# Reading a Binder Interface on a Beauveria Chromo Domain Protein

## The surface under the binder

The binder covers a face of the target built mostly from neighboring β-strands. Its middle is greasy, with isoleucine, leucine, phenylalanine and tryptophan side chains exposed, while serines, histidines and open backbone groups lie around the rim. The target is a chromo domain-containing protein from the fungus Beauveria, and chromodomains are best known for reading methylated lysines on histone tails.

Everything here, structures and outcomes alike, comes from computer prediction; no binding has been measured.

Target sequence: MTFRDDLLRKRPINCPWSSSLYLLEVLSTIEISSHVFRGVLAEIVDETGCSLPPPALLWVLDKGDCLELWYDINQRPQLGDPAHKTIRDVIGHHEDAFGDVYYAVLWEGYLCPGWVSDEDLSSHTLVSDYWLAQRQDI

Starting binder, a 63-residue minibinder: NKLDQELDFIVQFFKTLSKEDKEEFIEEIDSFVKGIEDIFGDEEEFAEFIAELQERIEEILNQ

Folding the sequences together gives this model.
């Protein structure tokens, strides 16, 4: 074991979620219009400090001094279809400019998180558990 | 399948780009895909991935 392992800190990925995201591996990099985007594997750490396997496959904007979770803040999130995939967990949310709420979800058997509207998910016990965890953080 | 998840990951990113940035992505697609080439076990699987990616990109551009 080397002291280099102690210096290889997991970089946090800034996101508005109750879960924390940490960089594990950069899989690809693309520069578009002077912005550096990276496709990454990220560790998901829930609000209790537990790692949620498997790691998530995400896009991030690399600003040099920080990594920010990339999603299209100028458009509605791309929605998954919960009728065709089983939701394993709710790890975040987004409220758009119209007040509509969308949840970031982990799908059973998939690495890429998806989005599901509040209308499709609001009575799910995972949603109530998510909001309870959010209130404890305030 | 694993290939479908990787294609979806890239395609969903492509959909978030403006028209101008989509054009830049297409011009650099070979360089971009080389950055993920080691995910694939052989050249045939990689070639299939590229062909499918280009087909999905063309579908998006024709919408």
């Amino acid at each position: 074991m080397t002291f280099r392992d102690d210096l290889l800190r997991k970089r946090p990925i800034n996101c508005p979620w109750s879960s924390s995201l940490y960089l594990l591996e950069v899989l690809s990099t693309i520069e578009i219009s002077s912005h550096v985007f990276r496709g990454v594997l990220a560790e998901i750490v829930d609000e209790t400090g537990c790692s949620l396997p498997p790691p998530a496959l995400l896009w991030v904007l690399d600003k040099g001094d920080c990594l920010e979770l990339w999603y299209d803040i100028n458009q509605r999130p791309q929605l998954g279809d919960p009728a065709h995939k089983t939701i394993r967990d709710v790890i975040g949310h987004h409220e758009d400019a119209f007040g509509d709420v969308y949840y970031a979800v982990l799908w059973e058997g998939y690495l890429c998180p998806g989005w599901v509207s509040d209308e499709d998910l609001s009575s799910h016990t995972l949603v109530s558990d998510y909001w309870l965890a959010q209130r404890q953080d305030i | 399948n694993k290939l479908d998840q990787e294609l979806d990951f890239i395609v969903q990113f492509f959909k978030t780009l403006s028209k101008e940035d989509k054009e830049e992505f297409i011009e650099e697609i070979d360089s971009f895909v080389k950055g993920i080439e080691d995910i694939f076990g052989d050249e045939e699987e990689f070639a299939e991935f590229i062909a499918e990616l280009q087909e999905r990109i063309e579908e998006i551009l024709n919408q």

The binder meets this face with its first two helices. From helix 1, Phe9 and Phe13 reach target residues such as Leu57, Trp59 and Phe37. From helix 2, Phe25 and Phe32 cover the target's Ile30, and Asp21 and Glu24 sit near its Ile32 and Ser33. This starting design is the first template. A variant replaces it only when predicted to bind better.

## The start of helix 1 and the Trp59 pocket

Consider isoleucine in place of Gln5, which is predicted to leave binding about level with the template. Gln5 sits early in helix 1, where its side chain hydrogen-bonds to the target backbone at Gly109 and Leu111 and lies against Tyr110. Ile5 keeps no lasting contact with the target. Those polar contacts therefore seem to contribute little. The starting design remains the template.

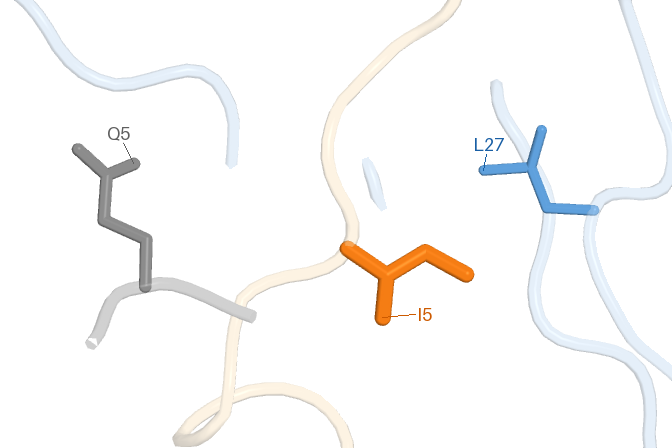
Close-up of isoleucine in place of Gln5, near target Leu27; the old side chain is gray, the new one orange and the target's residues blue. The close-ups each come from a single predicted structure, whose polar contacts are dashed; the text counts only contacts that most of the models share.

The variant with leucine in place of Phe9 and lysine in place of Glu28 is predicted to bind the target far less tightly than the template. In the template, Phe9 fills a pocket lined by the target's Gly39, Leu57, Leu58, Trp59 and Cys112, and its backbone hydrogen-bonds to Trp59. Glu28, on helix 2, only grazes Ile30 and Glu31. The model gives no trustworthy placement for the variant, so its new contacts cannot be read. Leucine lacks phenylalanine's flat ring, which may matter here, but the pair leaves the blame unassigned. The template is unchanged.

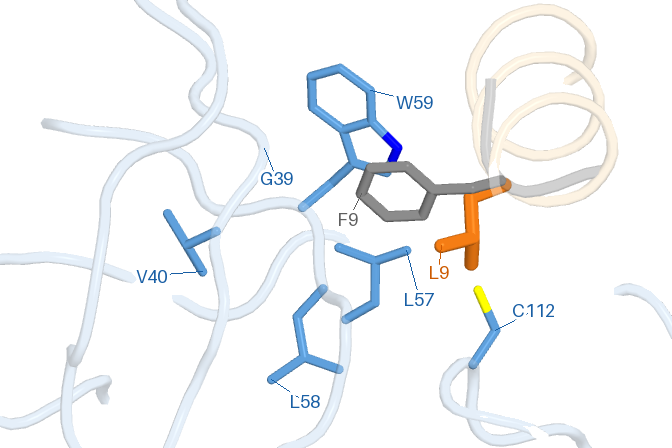
Close-up of leucine in place of Phe9, laid onto the template's pose, with target residues Gly39, Leu57, Trp59 and Cys112.

For serine in place of Asp21 together with threonine in place of Gly35, the predicted effect on target engagement is a large reduction relative to the template. Both positions are on helix 2. Asp21 touches the target's Ile32 and hydrogen-bonds to Ser33; Gly35 makes only light contact with Leu27 and Ser28. The variant has no reliable predicted pose. Threonine is bulkier than glycine and might crowd a close approach, though Ser21 could equally be responsible. The starting design stays in place.

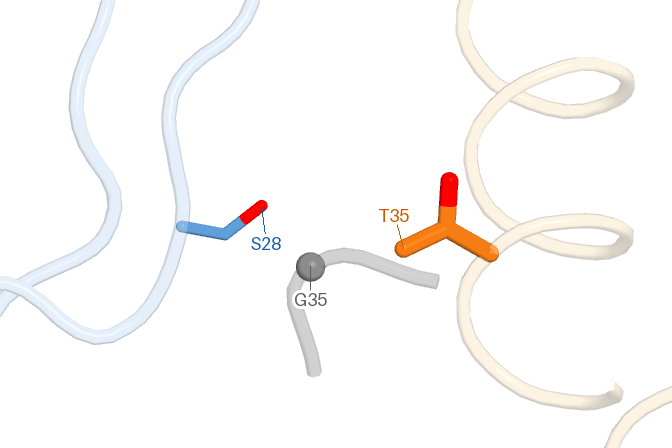
Close-up of threonine in place of Gly35, laid onto the template's pose, beside target Ser28.

Consider valine in place of Phe9 with asparagine in place of Asp21, which is expected to worsen binding severely. Phe9 again gives up its place in the Trp59 pocket, and Asp21 its contacts with the target's Ile32 and Ser33. The prediction does not settle on a binding pose. Valine is much smaller than phenylalanine and probably leaves the pocket underfilled, but Asn21 may share in the loss. The template does not change.

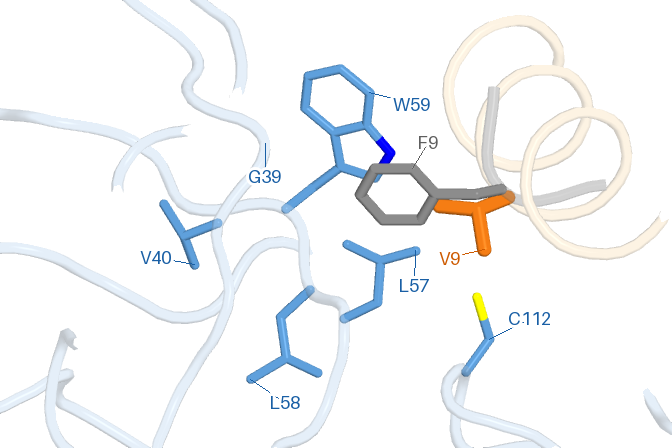
Close-up of valine in place of Phe9, laid onto the template's pose, with target residues Leu57, Leu58, Trp59 and Cys112.

The variant with serine in place of Phe9 is predicted to bind the target far less tightly than the template. This time position 9 changes alone, so the predicted loss belongs to it. The ring that touched Leu57, Leu58 and Trp59 gives way to a small polar side chain, and no dependable pose remains. Serine is likely both too small and too polar for this greasy pocket. The starting design carries on.

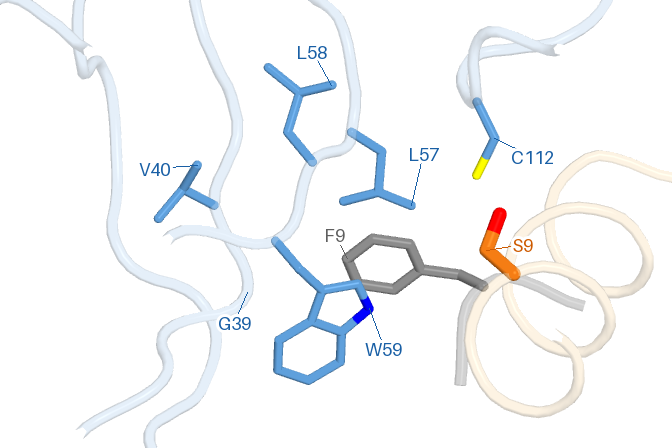
Close-up of serine in place of Phe9, laid onto the template's pose, with target residues Gly39, Leu57, Leu58 and Trp59.

## Both helices over the Ile30 strand

For methionine in place of Phe32 together with asparagine in place of Ile36, the predicted effect on target engagement is a large reduction relative to the template. Both residues belong to helix 2: Phe32 lies on the target's Ile30 and Trp59, and Ile36 rests on Ser28. No pose can be trusted for the variant. Asparagine brings polarity where isoleucine was greasy, a plausible cost, but the two changes cannot be separated. The template stands.

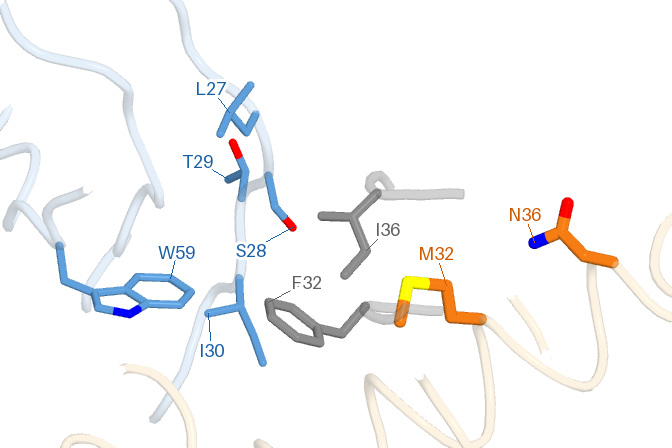
Close-up of methionine in place of Phe32 and asparagine in place of Ile36, laid onto the template's pose, with target residues Leu27, Ser28, Ile30 and Trp59.

Consider valine in place of Phe13 with serine in place of Gly35, which is predicted to weaken binding greatly. Phe13, on helix 1, sits at the center of the greasy face, against the target's Ile30, Ile32, Phe37, Trp59 and Trp70. Gly35 merely skims Leu27 and Ser28. The predicted complex is too uncertain to show what replaces these contacts. Valine can probably cover only part of what the larger phenylalanine covers, although Ser35 may contribute. The starting design is kept.

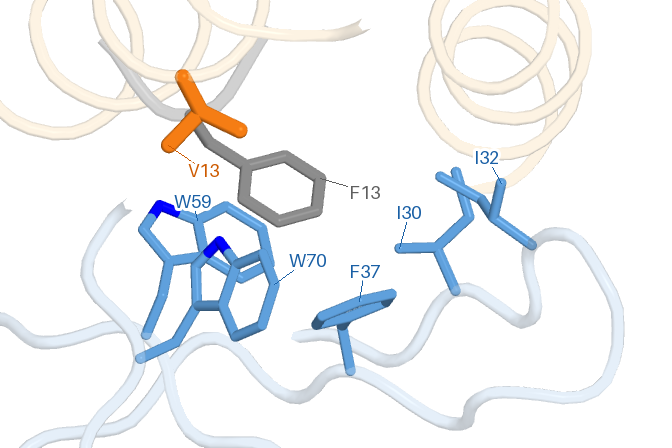
Close-up of valine in place of Phe13, laid onto the template's pose, with target residues Ile30, Ile32, Phe37, Trp59 and Trp70.

The variant with tyrosine in place of Phe9 is predicted to bind the target far less tightly than the template. Tyrosine keeps the aromatic ring that sits among Gly39, Leu57, Leu58, Trp59 and Cys112, adding just a hydroxyl group. Even so, the model finds no convincing pose. The pocket appears to have little tolerance for that extra polar group. The template is as before.

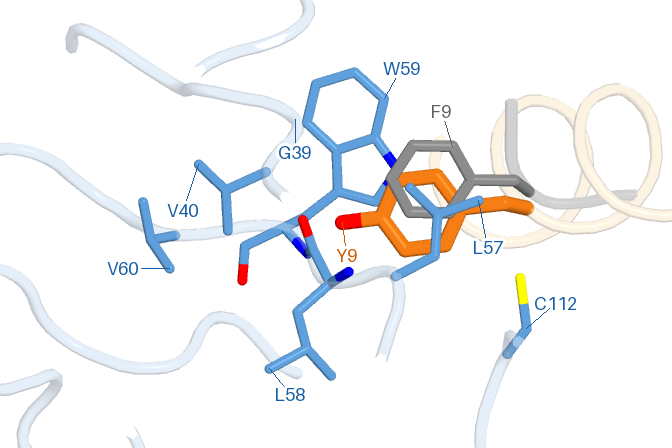
Close-up of tyrosine in place of Phe9, laid onto the template's pose, with target residues Leu57, Trp59, Val60 and Cys112.

For histidine in place of Phe32, the predicted effect on target engagement is a large reduction relative to the template. Phe32 contacts the target's Ile30 and Trp59, and with histidine there the placement becomes unreliable. Histidine is also a ring, but a polar one, which likely suits an isoleucine poorly. The starting design is still the template.

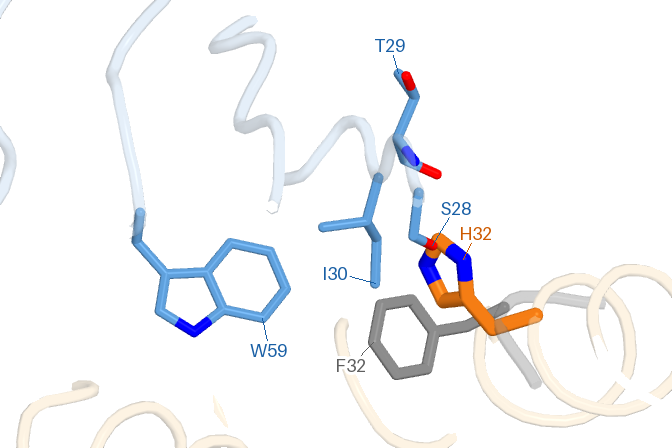
Close-up of histidine in place of Phe32, laid onto the template's pose, with target residues Ser28, Thr29, Ile30 and Trp59.

## The Ser33 edge and the Leu27 end

Consider tryptophan in place of Asp21 with tyrosine in place of Ile39, which is predicted to improve binding greatly. At the start of helix 2, Asp21 touches the target's Ile32 and hydrogen-bonds to Ser33; Trp21 instead spreads over Ile32, Ser33, His35, Phe37 and Ile91. Farther along, Ile39 has no steady contact, whereas Tyr39 reaches Leu27. The binder also shifts: Thr16 gains a backbone-to-backbone hydrogen bond with His93, while Gln5 leaves Tyr110. The broad aromatic surface of Trp21 plausibly accounts for much of the gain, but Tyr39 arrives with it and the shares are unknown. This variant becomes the template.

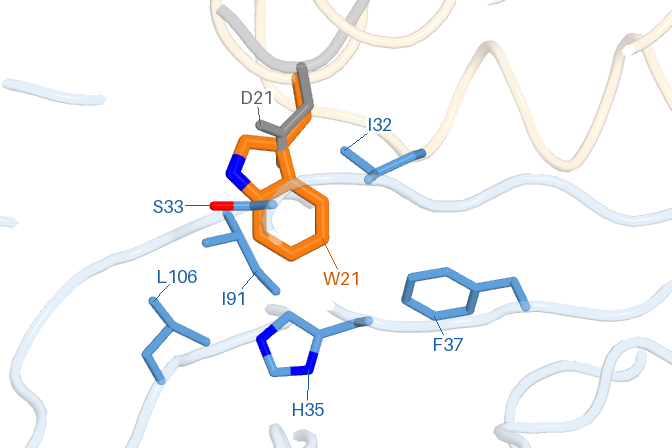
Close-up of tryptophan in place of Asp21, with the old binder laid onto the new pose and target residues Ile32, His35, Phe37 and Ile91.

The variant with asparagine in place of Phe9 and tyrosine in place of Ile10 is predicted to bind the target far less tightly than the template. Phe9 still occupies the pocket of Gly39, Leu57, Leu58 and Trp59 in the shifted pose, and its neighbor Ile10 just reaches Trp59. The variant's pose cannot be relied on. Polar asparagine is a likely misfit in the pocket, though Tyr10 may add to the trouble. The template with Trp21 and Tyr39 is retained.

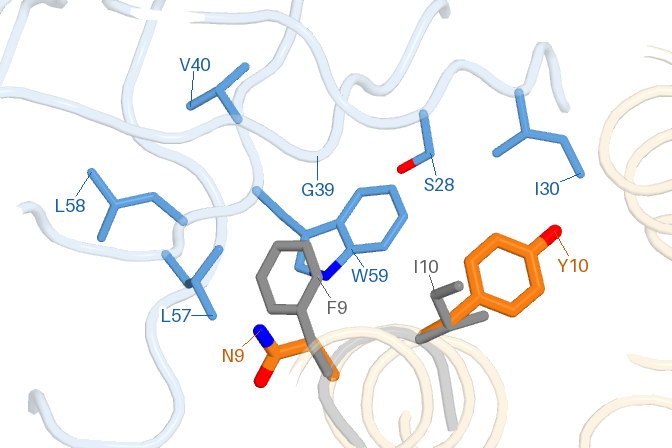
Close-up of asparagine in place of Phe9 and tyrosine in place of Ile10, laid onto the template's pose, with target residues Gly39, Leu57, Leu58 and Trp59.

For methionine in place of Glu6, the predicted effect on target engagement is a plain improvement relative to the template. Glu6, on helix 1, has no steady contact; Met6 lightly meets the target's Leu27 and Leu57. Elsewhere, Gln12 gains Tyr71 and Phe32 gains Trp59. Swapping a charge for a greasy side chain beside two leucines makes sense, although such light contact may not explain the whole gain. Met6 joins Trp21 and Tyr39 in the new template.

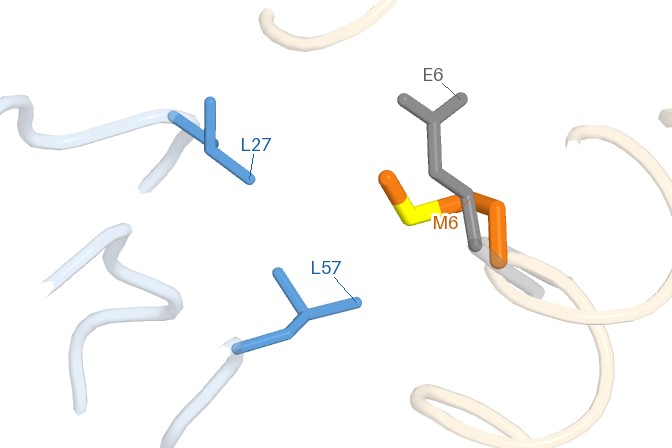
Close-up of methionine in place of Glu6, with target residues Leu27 and Leu57.

## The greasy center, revisited from both helices

Consider leucine in place of Phe32, which is expected to leave binding about level with the template. Phe32 now lies on Ser28, Thr29, Ile30 and Trp59, and its backbone hydrogen-bonds to Ser28. Leu32 keeps that backbone bond and the contact with Ile30, but loses the others. A greasy side chain on Ile30 may be enough here. Phe32 stays in the template.

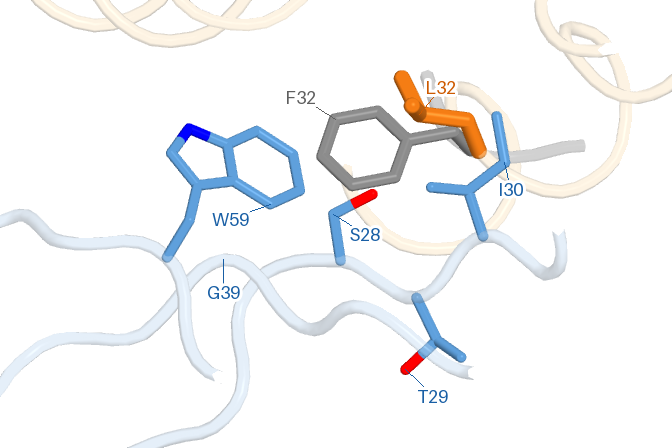
Close-up of leucine in place of Phe32, with target residues Ser28, Thr29, Ile30 and Trp59.

The variant with asparagine in place of both Gln12 and Phe13 is predicted to bind the target far less tightly than the template. Gln12 lies against the target's Tyr71 and Ile73, and Phe13 against Ile32, Phe37, Trp59 and Tyr71. No credible pose survives the double change. Asparagine is a poor match for the greasy surroundings of position 13, but this pair alone cannot show which replacement does the damage. The template holds.

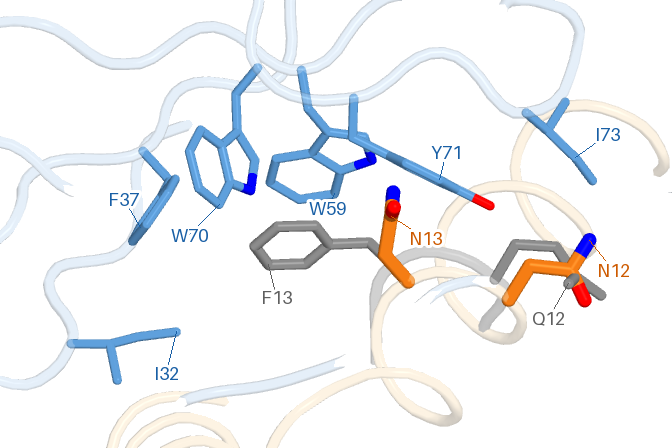
Close-up of asparagine in place of Gln12 and Phe13, laid onto the template's pose, with target residues Ile32, Phe37, Trp59, Tyr71 and Ile73.

For tyrosine in place of Phe25, the predicted effect on target engagement is a large reduction relative to the template. Phe25, on helix 2, rests on the target's Ile30 and Ile32. With tyrosine, the predicted pose is no longer dependable. As the ring itself is kept, the added polar hydroxyl is the likely problem. Phe25 remains in the template.

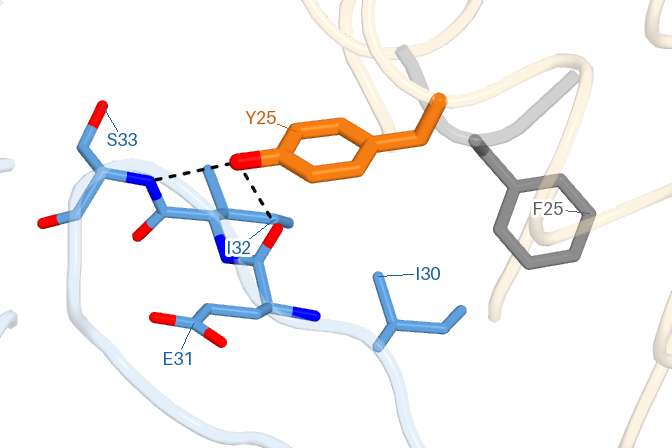
Close-up of tyrosine in place of Phe25, with target residues Ile30, Glu31, Ile32 and Ser33.

Consider leucine in place of Phe13 with isoleucine in place of Phe25, which is predicted to worsen binding severely. Both new side chains are greasy, yet the contacts around Ile30, Ile32, Phe37 and Trp59 can no longer be placed with confidence. Losing two aromatic rings at once probably leaves this center poorly covered; which loss matters more is unclear. The template keeps both phenylalanines.

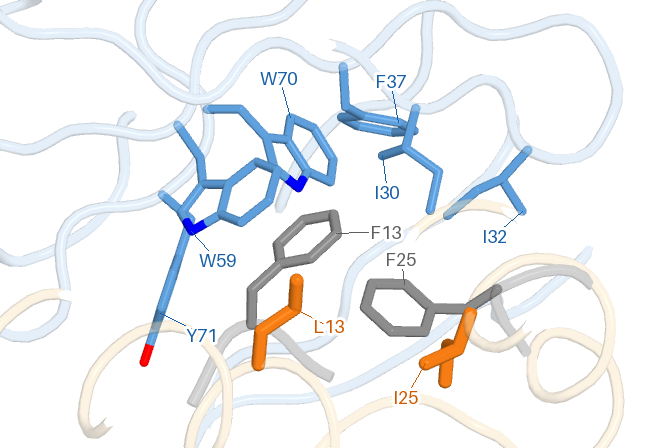
Close-up of leucine in place of Phe13 and isoleucine in place of Phe25, laid onto the template's pose, with target residues Ile30, Ile32, Phe37 and Trp59.

## From the Gln134 contact back to the Ser33 edge

The variant with methionine in place of Lys19 is predicted to bind the target about as well as the template. Lys19 begins helix 2, and its backbone hydrogen-bonds to the target's Gln134. Met19 makes the same bond. Since the backbone does the work, the side chain seems to matter little. Lys19 stays.

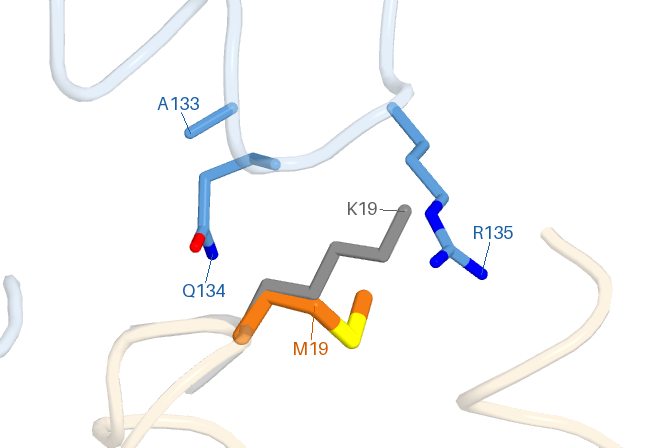
Close-up of methionine in place of Lys19, with target residues Ala133, Gln134 and Arg135.

For asparagine in place of Phe13, the predicted effect on target engagement is a large reduction relative to the template. Here Gln12 is untouched, so this replacement is enough by itself to cause the predicted loss. Phe13's contacts with Ile32, Phe37, Trp59 and Tyr71 give way to an unreliable pose, probably because a polar side chain cannot stand in for a greasy ring. The template is unaltered.

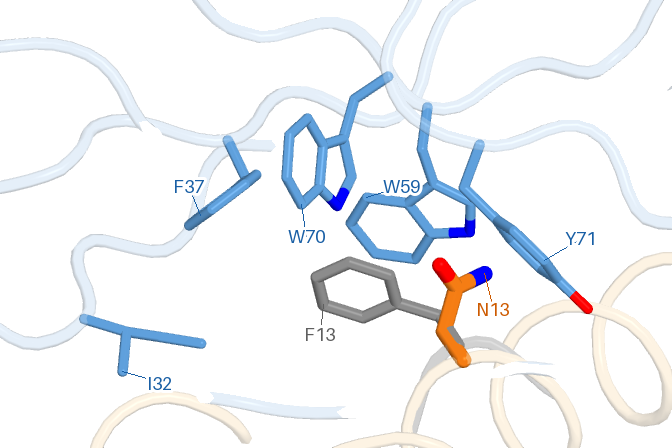
Close-up of asparagine in place of Phe13, laid onto the template's pose, with target residues Ile32, Phe37, Trp59 and Tyr71.

Consider glutamine in place of Met6 with aspartate in place of Trp21, which is predicted to weaken binding greatly. Met6 only skims Leu27 and Leu57, but Trp21 covers Ile32, Ser33, His35, Phe37, Ile91 and Leu106. The variant has no pose worth interpreting. Small, charged aspartate cannot supply tryptophan's broad greasy contact, a likely cause, though Gln6 changes too. The template keeps Met6 and Trp21.

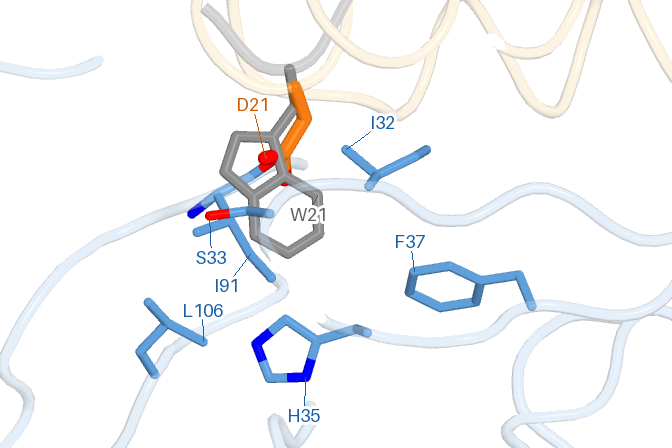
Close-up of aspartate in place of Trp21, laid onto the template's pose, with target residues Ile32, His35, Phe37, Ile91 and Leu106.

The best design overall is therefore the template carrying Met6, Trp21 and Tyr39, predicted to bind far better than the starting design.

Final binder sequence: NKLDQMLDFIVQFFKTLSKEWKEEFIEEIDSFVKGIEDYFGDEEEFAEFIAELQERIEEILNQ

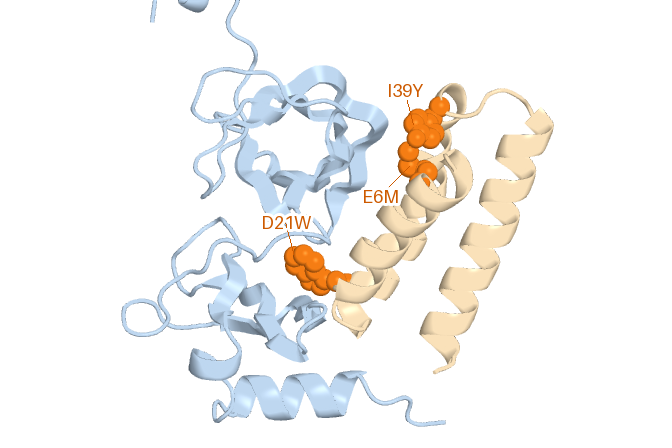
The whole final complex, with the target in pale blue, the binder in pale orange and the side chains that differ from the start as orange spheres.

## What this target wants from a binder

The predictions favor a greasy, largely aromatic core. Phenylalanine is the best choice seen at position 9, in the pocket around Leu57 and Trp59: serine and tyrosine each fail alone, while leucine, valine and asparagine fail only alongside other changes. Position 13, facing Ile32, Phe37 and Trp59, also favors phenylalanine. Asparagine fails there alone; valine and leucine are tested only in pairs. At position 25, over Ile30 and Ile32, even tyrosine's hydroxyl is predicted to be costly.

Position 32 is more forgiving. Leucine holds level in the later template, whereas histidine fails in the starting one, so a greasy side chain seems to be the need.

At the Ser33 edge, the predictions favor a broad tryptophan at position 21, with the caution that every replacement there comes with a partner. Methionine at position 6 helps by itself; tyrosine at position 39 is promising but unproven. Positions 5 and 19 tolerate the changes tried and offer room for other design needs.

What to avoid, then, is polarity against the isoleucines and Trp59, and trimming the central rings. Extra bulk at Gly35 is a weaker warning, since it is never tested alone.